Interviewer: What surface does this binder cover?

Designer: A mostly helical face of a spore coat protein from Bacillales, where leucines, valines and a phenylalanine lie among polar side chains, along with an adjoining loop. Structures and outcomes alike come from computer prediction, with nothing measured in a lab.

Interviewer: The target sequence is: MQPLTGKELEYLADCMSNEDLLIKQAIVSLTHVQNPAVQQLFTGLAKEHQKHYQTLLNTVQQHASIAPNMS

The starting design, a 93-residue minibinder, is: SREALQTMLPKFERLVELVERNPAFDEMTKSSLRSDYENIREVSKEEDITADEIRDPLEYVRILMEDLRKRVLDSGDPEVIEAYSELLDLASQ

The predicted pose of the binder on its target:
Amino acid sequence: MQPLTGKELEYLADCMSNEDLLIKQAIVSLTHVQNPAVQQLFTGLAKEHQKHYQTLLNTVQQHASIAPNMS
Amino acid sequence: SREALQTMLPKFERLVELVERNPAFDEMTKSSLRSDYENIREVSKEEDITADEIRDPLEYVRILMEDLRKRVLDSGDPEVIEAYSELLDLASQ
């Protein structure tokens, strides 16, 4: 188990926010892109950054006491 | 706008290479940046792309650069910072 510093946690949180924004931007682009090759490229961008987001989330969860999600 | 994308691509590749060589950046950042560059490069090759469709990759790069800013500045590497600034300017046109 490796400890996260506050600086590292802030870095990961910023990266997660960036990945989320990039995923959303790719999805927004797909709402109006007509060219199938461009659709395929933005679909790929969205999928790749979703994988990165999940990796970041897993890292944060592994190194912090995770409170139950509010629901 | 297509000219901006074409001008931007070599600068984007340079930034990717500089980041990949710099140990201040984690492997996810390096891999993500390389993947984004390659995807955007593929978009630039499409001959039947509309002007609006070209704008979306430029906006994506601009957002990516804004999000990368802290990591670039924290690296303290003048070559990375210079390449980053140049790319941000091009993507913001």

Each candidate mutates the parent sequence, meaning the best binder so far. What does E53Y do?

Designer: Predicted affinity falls. In the binder's third helix, E53 rests against target V33 and hydrogen bonds to the backbone of Q34 and N35 in the target's loop. Tyrosine is bulkier and uncharged, so it may suit that loop poorly, but the modelled complex is too uncertain to show its contacts.

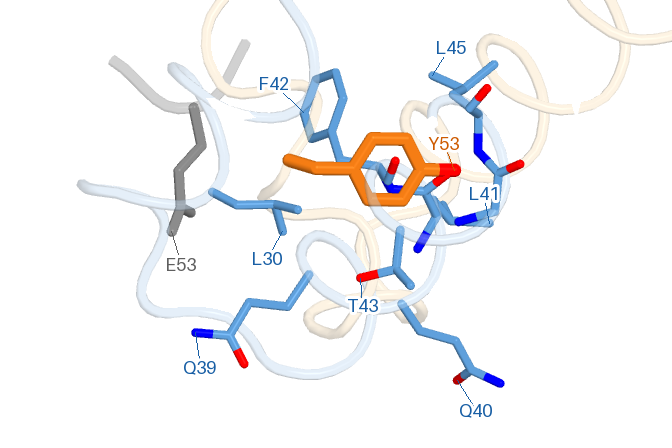
E53Y overlaid on the parent's pose near target L30, L41 and F42, with the old side chain gray, the new one orange and target residues blue. Only one of the repeated predictions is pictured each time, with dashes for its possible hydrogen bonds; the text goes by what most predictions agree on, which may be fewer bonds.

Interviewer: How about L64M, on the same helix?

Designer: It is predicted to be harmless, with no gain. Leucine sits against target L22, while the more flexible methionine only grazes it. The parent sequence keeps leucine.

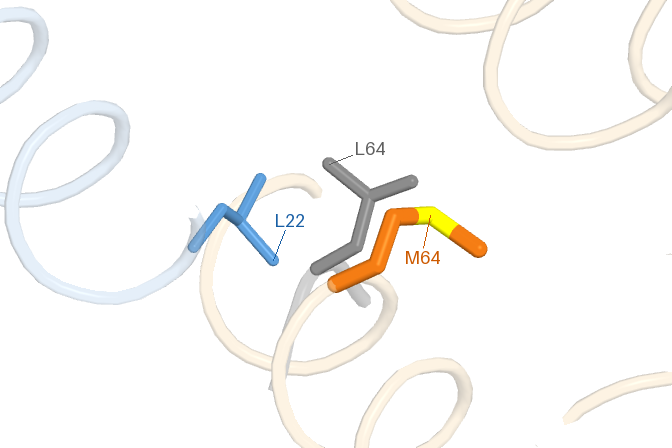
L64M beside target L22.

Interviewer: And E46M?

Designer: Predicted affinity stays about level. E46, in a binder loop, lies against target A37. This candidate cannot be placed reliably on the target, so contacts don't explain the result.

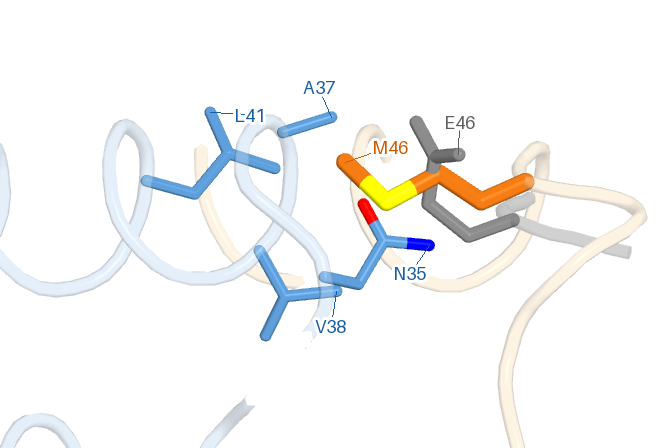
E46M with target N35, A37, V38 and L41.

Interviewer: What happens with N39A and I63V together?

Designer: Predicted affinity rises sharply, and both mutations enter the parent sequence. In the binder's second helix, A39 touches target L45 as asparagine did. In the third, V63 keeps target Q25 and trades L21 for L22. Binder D56 also gains target V33, and binder D67 gains target L21. Alanine favors a helix and avoids holding a polar amide against leucine, and smaller side chains may let the helices settle closer. Neither mutation can be credited alone.

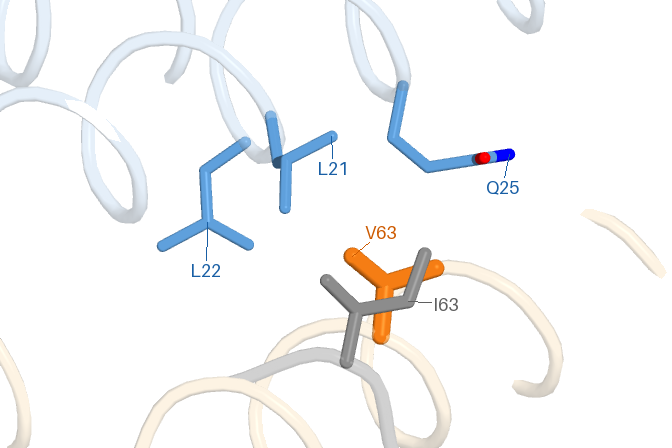
I63V with target L21, L22 and Q25.

Interviewer: What about E42Q with Y60A?

Designer: That candidate is predicted to bind worse. From the binder's third helix, Y60 spans target L22, Q25, F42 and L45 and hydrogen bonds to H49; alanine reaches only F42. In the second helix, Q42 gives up glutamate's contact with target L41, and elsewhere binder D26 loses its hydrogen bond to target Y11. Removing the broad aromatic ring is a plausible cause, though the two mutations aren't separated.

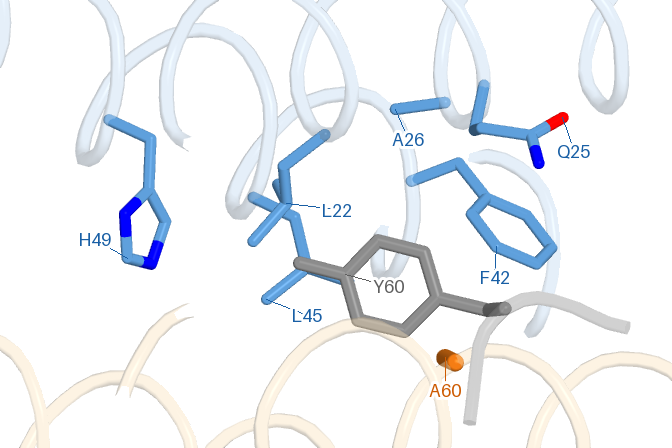
Y60A with target L22, Q25, F42, L45 and H49.

Interviewer: How does E53Q fare?

Designer: The predicted effect is strongly negative. Glutamine still meets target V33, but the hydrogen bonds to the loop backbone vanish. Bonds to target Y11, N18 and S29 go too, and binder D67 ends up near the like-charged target E19. Since glutamine is nearly glutamate's size, the missing negative charge probably matters.

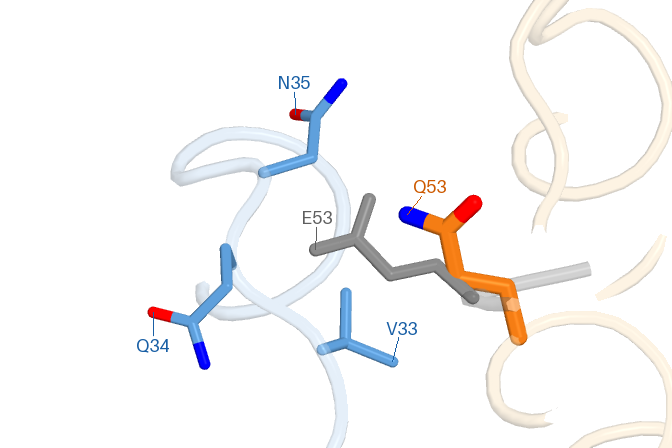
E53Q beside target V33, Q34 and N35.

Interviewer: And D67A?

Designer: It is predicted to be helpful and is carried forward. This third-helix position keeps its contact and backbone hydrogen bond with target N18 and shifts from target L21 to L22. Binder V63 picks up L21, although binder P57 eases away from target F42. A small nonpolar group probably suits those leucines better than a carboxylate, which is costly to shield from water.

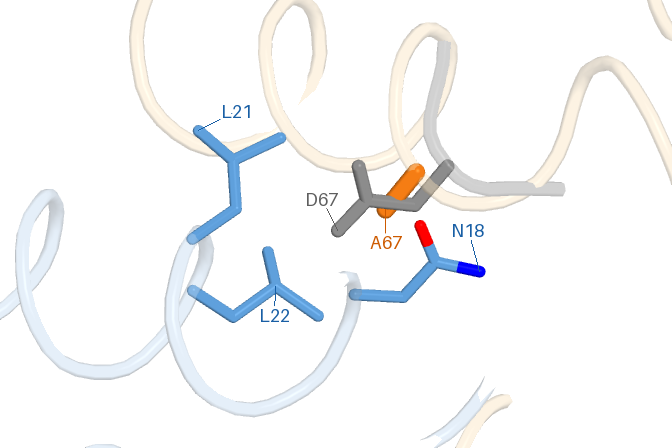
D67A with target N18, L21 and L22.

Interviewer: What do E46L and D48I do as a pair?

Designer: They are predicted to be tolerated, without improving on the parent sequence. In the binder loop, L46 touches target A37, where glutamate touched both A37 and V38. Position 48 only brushes target N35 either way. This loop may be too exposed for hydrophobic side chains to bury much more surface.

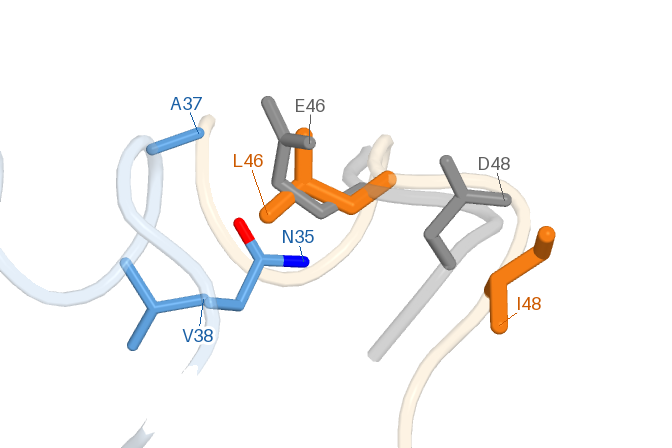
E46L and D48I near target N35, A37 and V38.

Interviewer: How about D36E with E53L?

Designer: The pair is predicted to be severely damaging. In the parent sequence, second-helix D36 hydrogen bonds to target H49 near the like-charged target E48, and E53 holds the target's loop. The candidate has no dependable bound arrangement. Losing the charge at binder position 53 would fit the earlier results, but this pair doesn't isolate it.

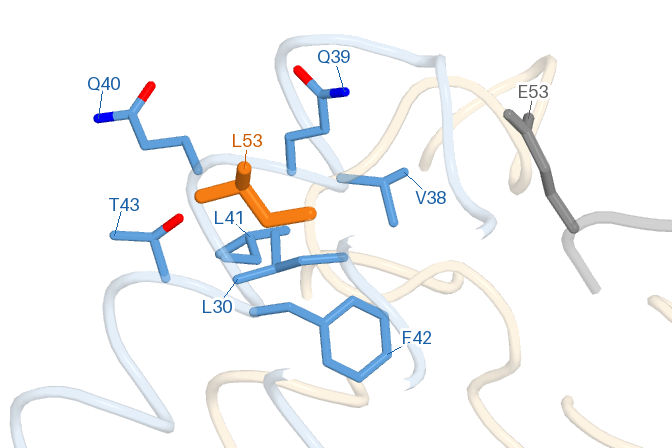
E53L overlaid on the parent's pose near target L30, V38, L41 and F42.

Interviewer: What does P57I do?

Designer: This candidate is predicted to bind better and becomes the parent sequence. Proline, in the binder's third helix, hardly reaches target F42, whereas isoleucine nestles against both L41 and F42. Nearby contacts rearrange: binder D36, I40 and V43 gain target L45, L41 and A37 respectively, while binder A39, E42 and E46 lose L45, L41 and V38. Isoleucine likely fills this hydrophobic patch better, and it restores the backbone NH that proline lacks, which may steady the helix.

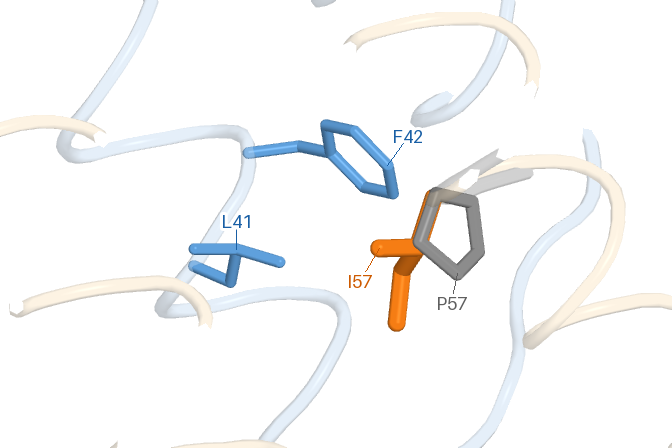
P57I with target L41 and F42.

Interviewer: And E53D?

Designer: Predicted affinity hardly moves, so glutamate stays. The shorter aspartate keeps target V38 but loses the contacts with V33 and N35 and the hydrogen bonds to the loop backbone. That suggests those particular bonds are dispensable, and that negative charge is what the favored residues here have in common.

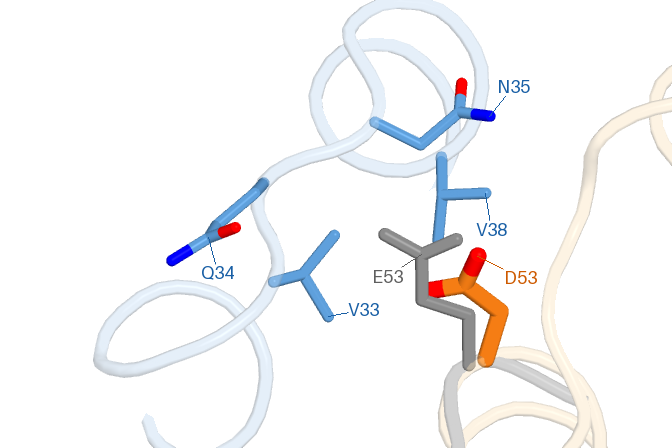
E53D with target V33, Q34, N35 and V38.

Interviewer: How does L64F compare?

Designer: The predicted effect is neutral. Phenylalanine leans on target L22 as leucine does, and binder S32 gains a hydrogen bond to target H52. With methionine also tolerated, this position seems to accept various large hydrophobic side chains.

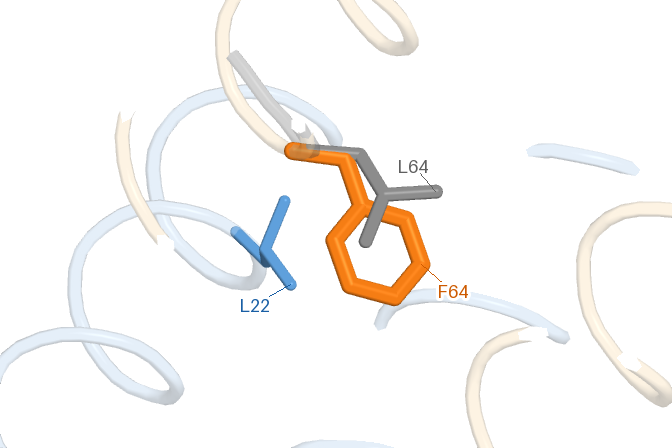
L64F beside target L22.

Interviewer: What about D36N with K70R?

Designer: The candidate is predicted to bind about as well as the parent sequence. Binder N36 retains target L45 and the hydrogen bond to H49, adding one to E48. On the third helix, K70 only skims target D14, while arginine forms a salt bridge with target E10. Water competes for such polar pairings, which may be why they add nothing here.

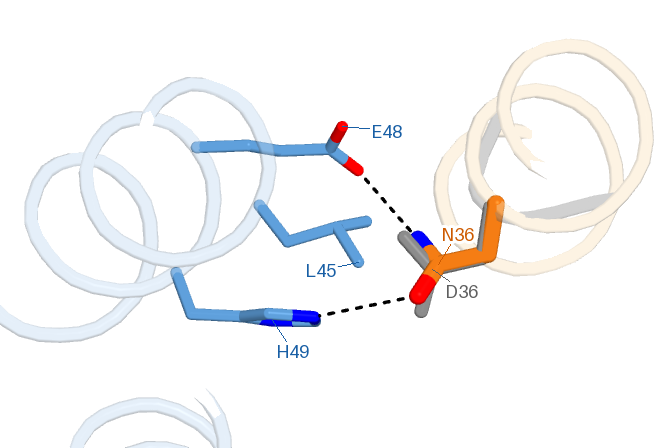
D36N with target L45, E48 and H49.

Interviewer: And D36E with D56T?

Designer: Together they are predicted to be harmless, and neither is kept. Binder E36 preserves the contacts with target L45 and H49. In the third helix, T56 still lies against target S29, V33 and F42 but lacks aspartate's hydrogen bonds to S29 and H32. Tolerance of D36E here points toward E53L as the trouble in the earlier pair, although the backgrounds differ.

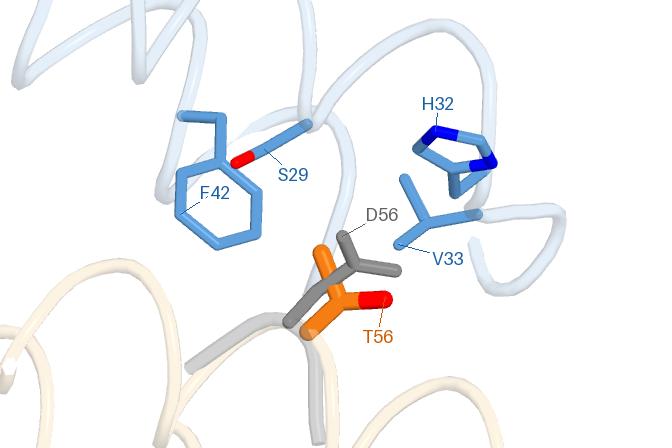
D56T with target S29, H32, V33 and F42.

Interviewer: What happens with R71I?

Designer: Predicted affinity is essentially unchanged. Arginine's long side chain reaches from the third helix to target Y11, and isoleucine scarcely gets there, so that contact appears to contribute little.

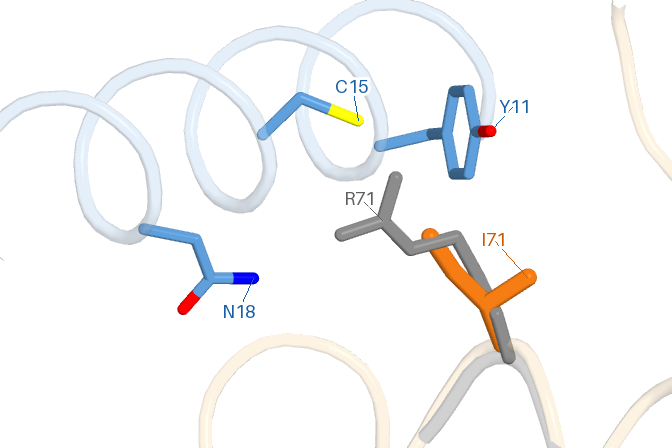
R71I near target Y11, C15 and N18.

Interviewer: How about M28L with R71V?

Designer: They are predicted to be tolerated, with no advantage. In the binder's second helix, M28 covers target H52, T55 and L56, while leucine meets only H52. Binder V71 maintains contact with target Y11, though binder D26 loses its hydrogen bond to it. This end of the interface seems forgiving.

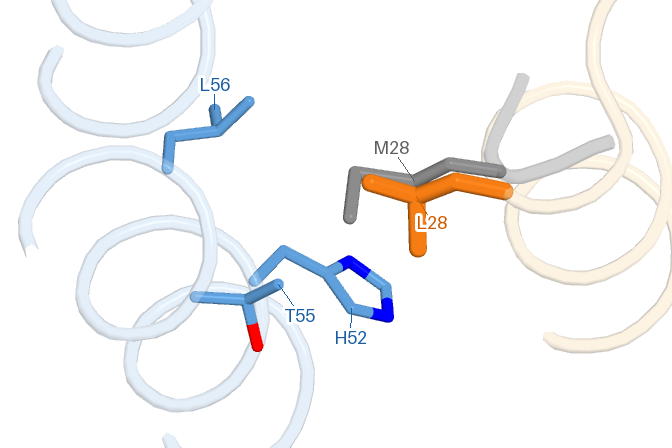
M28L with target H52, T55 and L56.

Interviewer: Which design comes out best overall?

Designer: The one carrying N39A, P57I, I63V and D67A. It is predicted to bind far better than the start, with a confidently modelled interface.

Its sequence is: SREALQTMLPKFERLVELVERNPAFDEMTKSSLRSDYEAIREVSKEEDITADEIRDILEYVRVLMEALRKRVLDSGDPEVIEAYSELLDLASQ

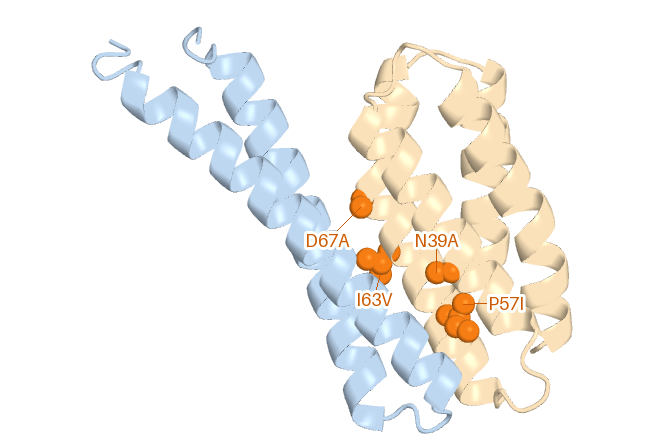
The whole final complex, with the target pale blue, the binder pale orange and side chains that differ from the start as orange spheres.

Interviewer: So what does this target want from a binder?

Designer: The predictions favor nonpolar side chains sized to fit its hydrophobic face: isoleucine at binder position 57 against target L41 and F42, and alanine at 67 beside target N18 and L22. Alanine at 39 and valine at 63 are favored as a pair. Binder Y60 appears worth keeping, since it bridges target L22, F42 and L45 and bonds to H49, though that evidence also comes from a paired mutation. Beside the target's loop, the predictions favor an acidic residue at binder position 53, either glutamate or aspartate.

They argue against uncharged replacements at 53, proline at 57 and aspartate at 67. Binder positions 28, 36, 46, 48, 56, 64, 70 and 71 allow some variation, but neither a more hydrophobic loop nor extra polar pairings there raise predicted affinity.